# Sequence changes in a nanobody designed against a Maribacter HMA domain-containing protein

The target was an HMA domain-containing protein from unclassified Maribacter, possibly one domain of it.

Target sequence: MSNSILRQDVVEKNTSIEHNQRTSTAIVGIDGMACQEGCADKIGLNLQNTPGVIAAEVSYEKKEALVKFNPEVVSIAELESVITSTKVKTYVYSINSITIKE

Starting nanobody (VHH), numbered sequentially: QVQLVESGGGLVQAGDSLRVSCAGSGFFGSLLLLGWFRQAPGKEREFVASIIYSGSTLYADSVRGRFTISRDNAESMMYLQMNSLKPEDTAVYYCAASLTVTREPYKEERYSYWGQGTQVTVSS

Computed backbone of the complex, before any changes:
Amino acid sequence: MSNSILRQDVVEKNTSIEHNQRTSTAIVGIDGMACQEGCADKIGLNLQNTPGVIAAEVSYEKKEALVKFNPEVVSIAELESVITSTKVKTYVYSINSITIKE
Amino acid sequence: QVQLVESGGGLVQAGDSLRVSCAGSGFFGSLLLLGWFRQAPGKEREFVASIIYSGSTLYADSVRGRFTISRDNAESMMYLQMNSLKPEDTAVYYCAASLTVTREPYKEERYSYWGQGTQVTVSS
């Protein structure tokens, strides 16, 4: 609660700025997806709905997610959890690699 | 840029404990993979232990049960607690790190950043 109020105060005082929060980009290798429409798109939707995620693109063809996020709001471990806990039928998703882009 | 500096090495007796530390700078929290390697005189550098962003660890068989790796992102530190030291543990200990975590964290080529090393000597 109090952190949210402080952040809103900062935003209200800086009406002319783009969002000045830090952003980070991760490339996450994902095993277990069976198609774009069922698996990859669902994982993408769940990532996009995660607080702190600015953008997420999940590709079945590349077997990876490209995630832009605010590391002060969401962690790599939380992003991993969103991917691995996504429910589509009986599919099991796991992560084989993560790379942080500077 | 990331810079890594080891400290805490020294001369100890067999059976003693020693903690070596690795201080990081720059974007330490983005270092998804951290590890310790060691090189004894006349030998190739070998894997000791690794820890990833989730806290999951891996140890070389020769040190499992005696050594504990840990990380403290708030302080930009990684540690290696070495208990029950043996003369065979004598080596220069290197901390290493990567922005990438993938399979086989025991391989040197996974690591992009390296410290200069700290000497640990265990006498009989």

All structures and mutational effects described here came from computational prediction, not from measurement.

## T102D

In the binder's CDR3, T102 hydrogen-bonded to the backbone of target N96 and rested against target S97. Replacing it with aspartate was predicted to be very harmful. The variant could not be placed reliably on the target, perhaps because a negative charge was poorly accommodated so close to this strand. The starting design was kept.

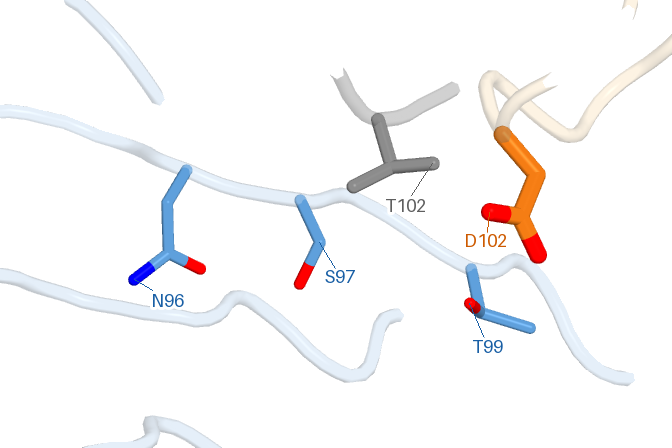
T102D near target N96, S97 and T99, with the old side chain in gray, the new one in orange and target residues in blue. Each close-up shows one of several predicted models, with close polar atoms joined by dashes; a bond that most other predictions lack is treated as absent in the text.

## G29D/L99Q

Binder G29, in CDR1, had no consistent contact, while L99, in CDR3, made a backbone-to-backbone hydrogen bond with target I100. The calculation strongly disfavored the pair and gave no dependable binding mode. Glutamine retains the backbone groups needed for that bond, so the cause was not obvious, and neither mutation could be singled out.

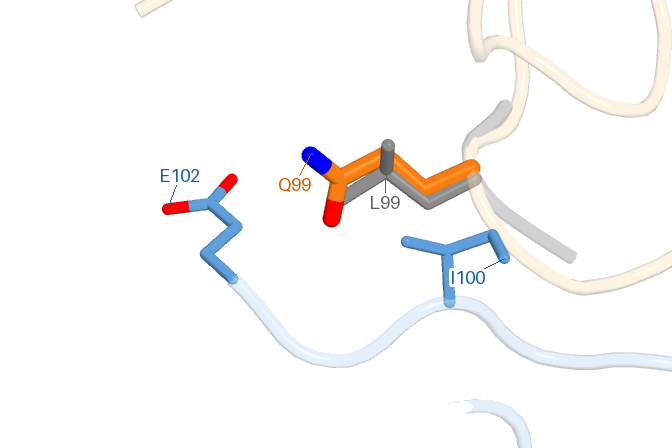
L99Q overlaid on the earlier design's pose, beside target I100 and E102.

## P105T

P105 lay in the binder's CDR3 without engaging the target. The threonine variant was superior by the score and became the best design so far. T105 made no lasting contact either, but binder L99 now pressed against target I100. Proline restricts the backbone, so removing it may have let the loop settle more comfortably.

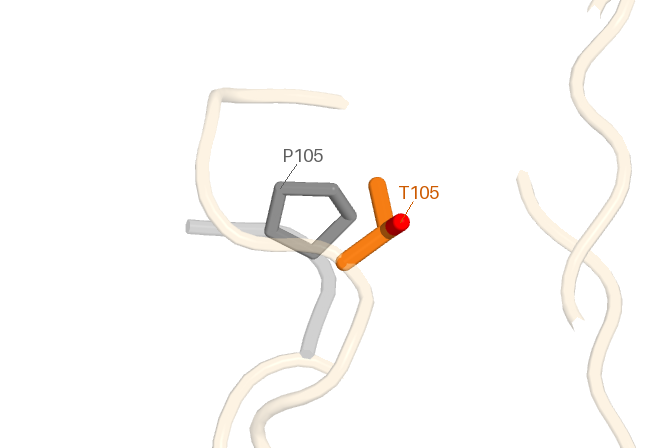
P105T, with no target residue near enough to be drawn.

## S30K/Y53A

Binder S30, in CDR1, lay against target I100. Y53, in CDR2, covered target I76, A77 and I98 and hydrogen-bonded to target E80. The variant was expected to be a much weaker binder, and its placement was uncertain. Alanine removed both the ring and the hydroxyl, while lysine brought a long, charged chain to a hydrophobic neighbor. Either could have been responsible.

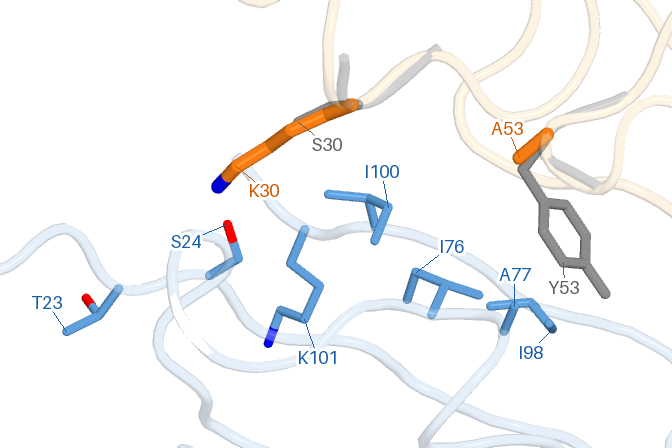
S30K/Y53A overlaid on the earlier pose, with target residues including I76, A77, I98 and I100.

## S30W/V101H

This variant changed binder S30, next to target I100, and V101 in CDR3, which contacted target I98 and shared a backbone hydrogen bond with it. Together the mutations were predicted to be highly deleterious. No convincing complex emerged. Both introduced larger rings, so crowding was plausible, as was a mismatch between polar histidine and the target's isoleucine.

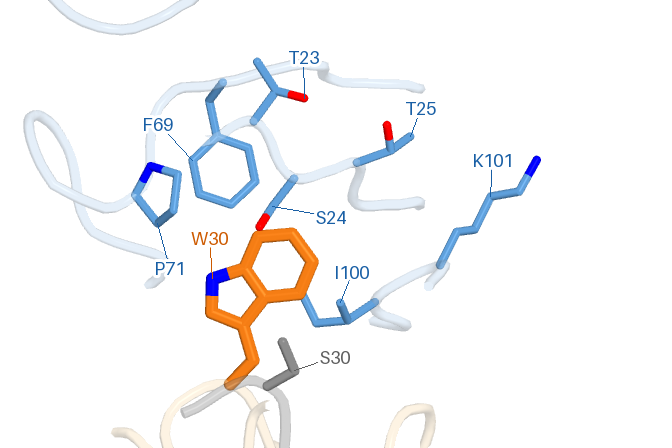
S30W overlaid on the earlier pose, with target residues including S24, P71 and I100.

## F27I/V101I

Binder F27, in CDR1, had no persistent contact at this stage, and V101 was paired with target I98. With isoleucine at both positions, the design was far inferior by the score. I27 grazed target E102 and I101 kept the valine's contacts, but the binder shifted and its T102 lost the hydrogen bond to target N96. The extra carbon at 101 may have been hard to fit, though F27I could also have moved the binder.

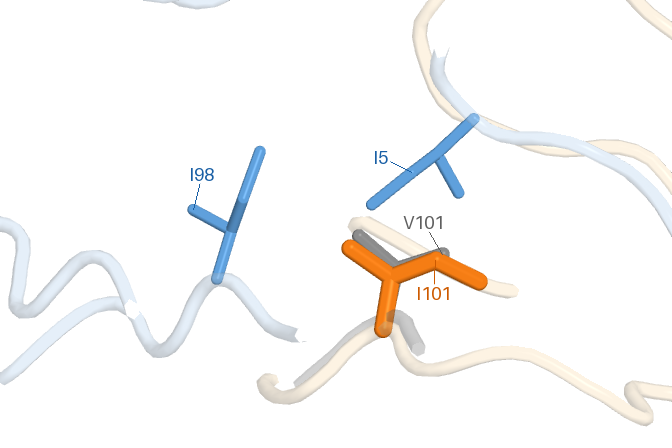
V101I near target I5 and I98, with the old binder superimposed on the new pose.

## S30A/Y53T

Binder S30 touched target I100, and Y53 spanned target I76, A77, E80 and I98. The calculation came out heavily against the two substitutions, leaving the binding geometry unresolved. Serine to alanine is a small change, which made the lost tyrosine the likelier cause. Threonine has a hydroxyl too, but is probably too short to reach target E80.

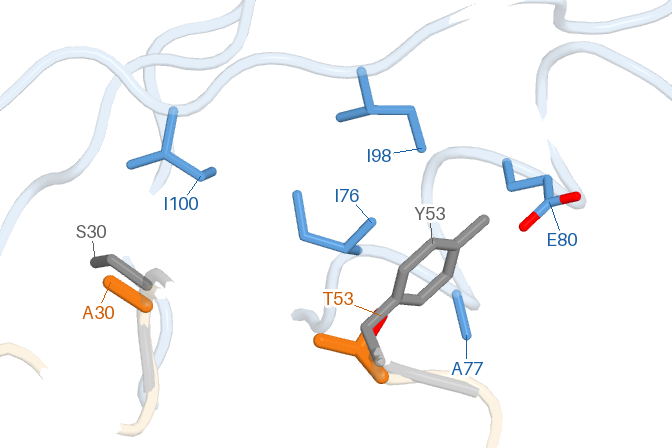
S30A/Y53T overlaid on the earlier pose, with target I76, A77, E80, I98 and I100.

## L32F/T102G

In CDR1, binder L32 nestled against target I98 and I100, while T102 bonded to the target N96 backbone and touched target S97. This combination was predicted to be very harmful, and no trustworthy arrangement was found. Phenylalanine may have overfilled the leucine's space, or glycine may have made CDR3 too flexible.

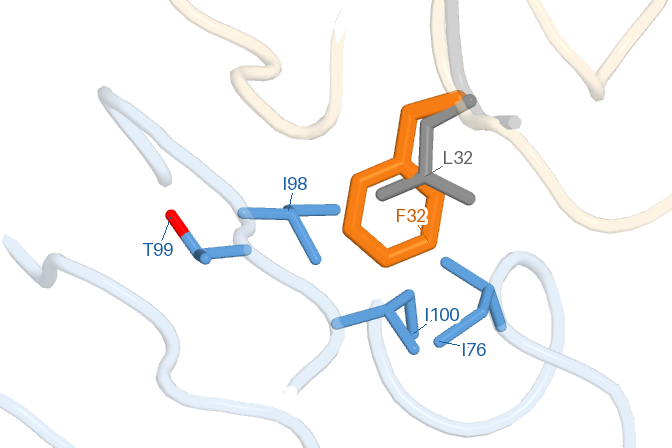
L32F overlaid on the earlier pose, among target I76, I98, T99 and I100.

## Y53T/L99V

Binder Y53 bridged the target helix bearing E80 and the strand bearing I98. L99 shared a backbone bond with target I100 and leaned on target I100 and E102. A far weaker binder was expected from this pair, for which no position could be assigned with confidence. Both side chains became shorter and probably lost reach. Y53T had now fared badly with different partners, which pointed toward the tyrosine without isolating it.

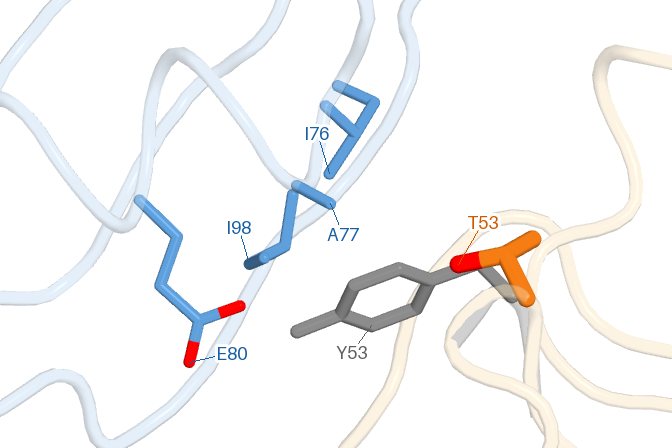
Y53T overlaid on the earlier pose, facing target I76, A77, E80 and I98.

## Y53F

Binder Y53 set its ring against target I76, A77 and I98 and offered its hydroxyl to target E80. Phenylalanine, which lacks only that hydroxyl, was strongly disfavored by the calculation. The complex was no longer well defined. Because this mutation came alone, it suggested that the hydrogen bond to target E80 helped to fix the binder's position.

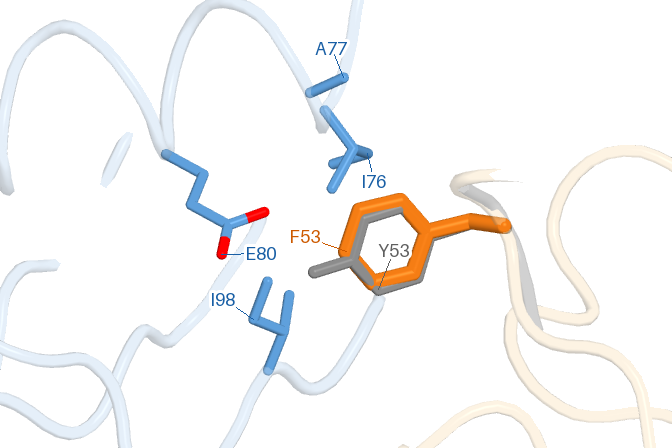
Y53F beside target I76, A77, E80 and I98.

## G29D/S54N

Neither binder G29 in CDR1 nor S54 in CDR2 had a regular partner on the target. The pair was predicted to be beneficial and was carried forward. D29 formed a salt bridge with target R22, and N54 brushed target E80. Binder S30 also gained a hydrogen bond to target R22, and Y53 settled against target E80.

Charge pairing with the target's loop arginine was the likeliest explanation, although S54N may have contributed. In hindsight, the result cast suspicion on L99Q in the earlier G29D/L99Q variant.

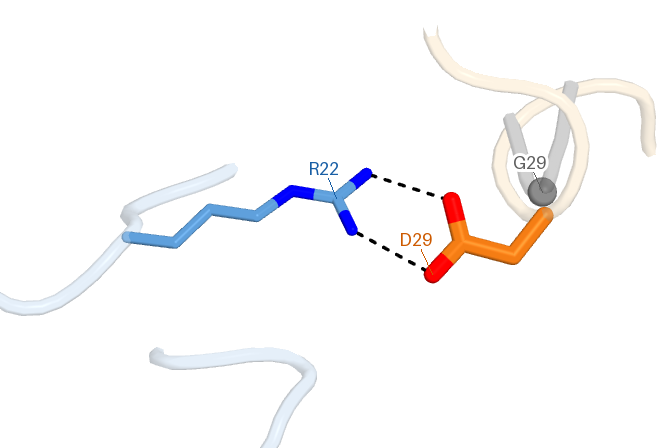
G29D beside target R22.

## L99R/Y106V

Binder L99 met target I100 through both its backbone and its side chain, whereas Y106, also in CDR3, had no stable contact. The calculation favored this variant, making it the best design so far. R99 preserved the contacts with target I100 and added a salt bridge to target E102, while V106 remained uninvolved. Arginine probably suited the site because its long stem can lie along an isoleucine while its charged tip reaches a glutamate.

Elsewhere, binder R103 gained a salt bridge with target D31. Binder S30 lost its bond to target R22, T100 its packing with target T99, and T102 its bond to target N96, so those interactions appeared dispensable here.

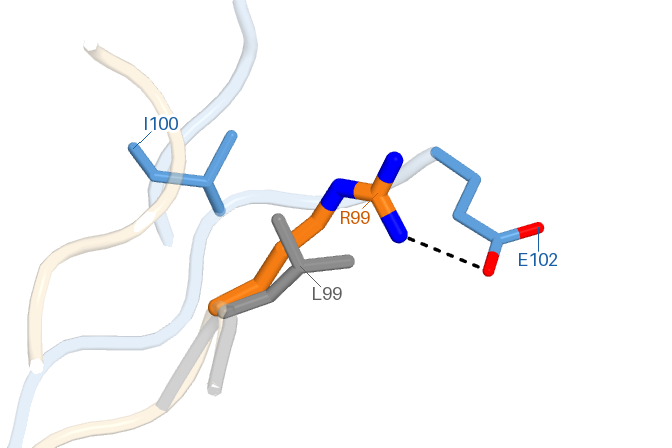
L99R beside target I100 and E102.

## Y53F

In the updated design, binder Y53 contacted target I76, A77, E80 and I98 and still hydrogen-bonded to target E80. Removing its hydroxyl was predicted to be severely deleterious. This time the complex could be inspected: F53 kept the ring contacts but not the hydrogen bond, and binder F27 and D29 both lost hold of target R22. The hydroxyl thus seemed to steady the interface well beyond its own neighborhood.

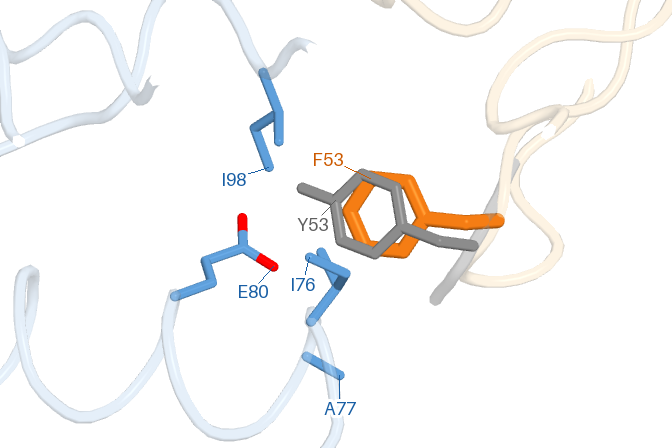
Y53F with target I76, A77, E80 and I98 around it.

## R99Y/R103F

Binder R99 lay along target I100 and paired with target E102. R103, also in CDR3, paired with target D31 and touched target N96. The aromatic replacements were greatly inferior by the score. Y99 retained only the backbone bond to target I100, and F103 only the contact with target N96. New contacts from binder F27 and S30 to target E102, and from T100 to target T99, did not compensate. Losing the salt bridges probably mattered most, though their separate contributions were unknown.

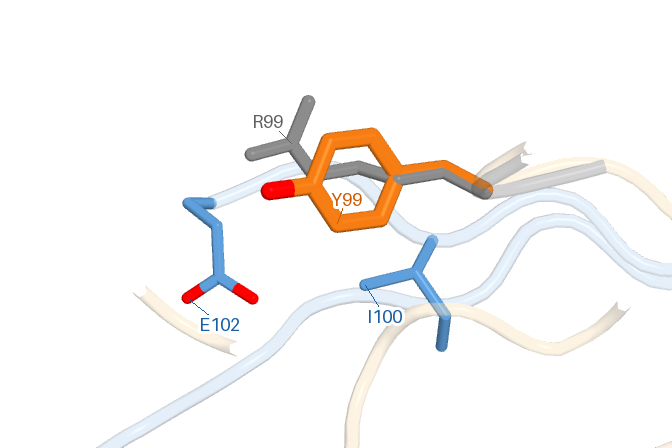
R99Y beside target I100 and E102.

## E104D/R110K

Binder E104 and R110 both sat in CDR3 without consistently touching the target. These charge-preserving mutations were predicted to be helpful and were retained. Neither D104 nor K110 engaged the target, so the contacts did not explain the gain.

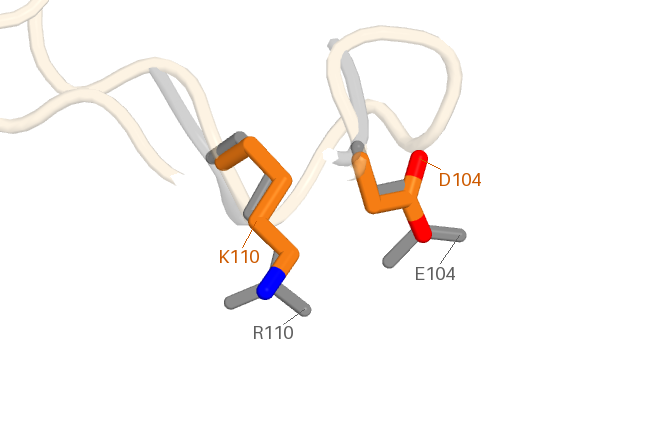
E104D/R110K, with no target residue close enough to show.

## V101G

Binder V101 held target I98 through a backbone hydrogen bond and side-chain packing. With glycine there, the design was expected to be a much weaker binder. The hydrogen bond survived, but the packing disappeared, suggesting that backbone pairing alone was insufficient. Alongside the histidine and isoleucine variants, each of which carried another mutation, this pointed to a preference for a compact hydrophobic side chain.

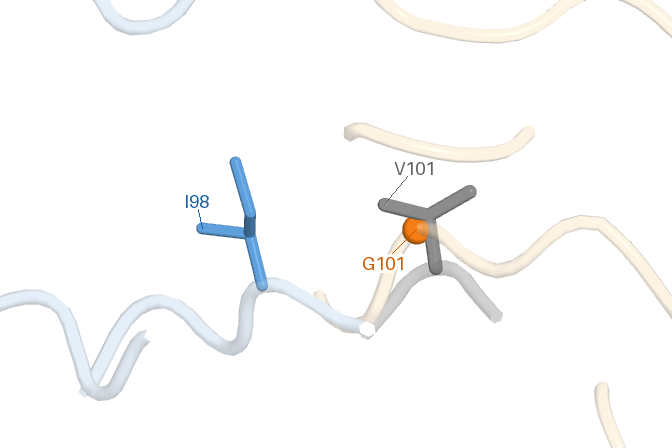
V101G next to target I98.

## L58N/T105R

Binder L58 in CDR2 and T105 in CDR3 made no sustained contact with the target. The pair was predicted to be essentially neutral and was not adopted. N58 and R105 also stayed clear of the interface, consistent with some tolerance at these positions.

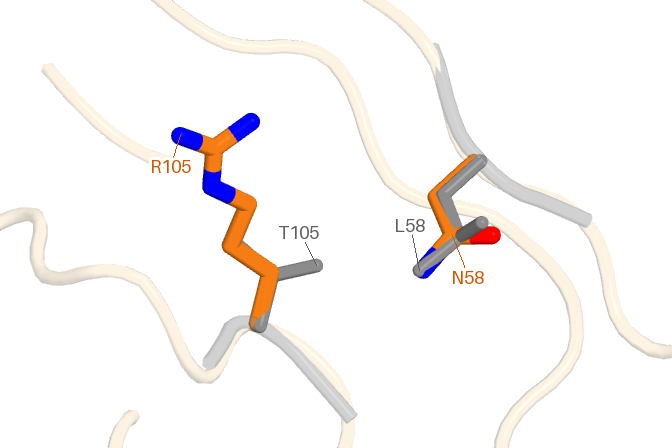
L58N/T105R, with no target residue within drawing range.

## The resulting design and what the target favored

The best design overall combined G29D, S54N, L99R, E104D, P105T, Y106V and R110K. It was far superior to the starting nanobody by the score, and its interface was predicted with confidence.

Final sequence: QVQLVESGGGLVQAGDSLRVSCAGSGFFDSLLLLGWFRQAPGKEREFVASIIYNGSTLYADSVRGRFTISRDNAESMMYLQMNSLKPEDTAVYYCAASRTVTRDTVKEEKYSYWGQGTQVTVSS

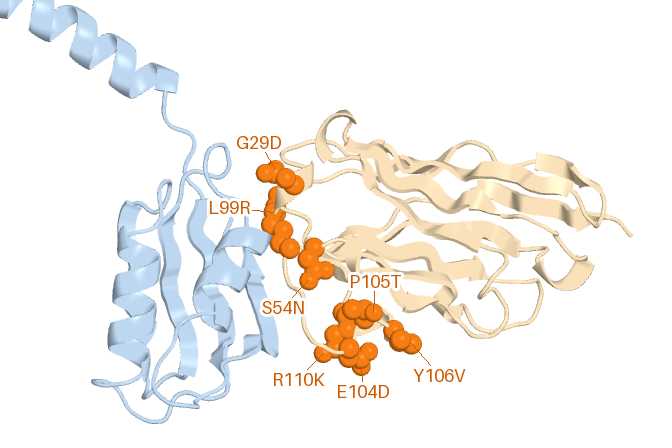
The whole final complex, with the target in pale blue, the binder in pale orange and side chains that differ from the start as orange spheres.

The predictions favored a binder that paired its CDR3 backbone with the target strand at I98 and I100, through binder positions 101 and 99, and covered those isoleucines with side chains. Valine suited binder position 101, while binder L32 and the small S30 completed the cover and T100 hydrogen-bonded to target T99. On the neighboring target helix, the clearest preference was for tyrosine at binder position 53, with its ring over target I76 and A77 and its hydroxyl bonded to target E80.

Around this core, the calculations favored complementary charges. Binder D29 paired with target R22, which binder F27 also touched. Binder R99 paired with target E102, which also accepted a hydrogen bond from binder Y113. Binder R103 paired with target D31, hydrogen-bonded to target S94 and rested on target N96.

The best-supported changes to avoid were removing the binder's Y53 hydroxyl, stripping the side chain from V101 and placing aspartate at 102. Bulkier residues at binder positions 30, 32 and 101, and aromatics in place of R99 and R103, were also disfavored, but only in paired mutations. CDR3 positions away from the interface, such as 104, 105 and 110, offered room for predicted gains without touching the target.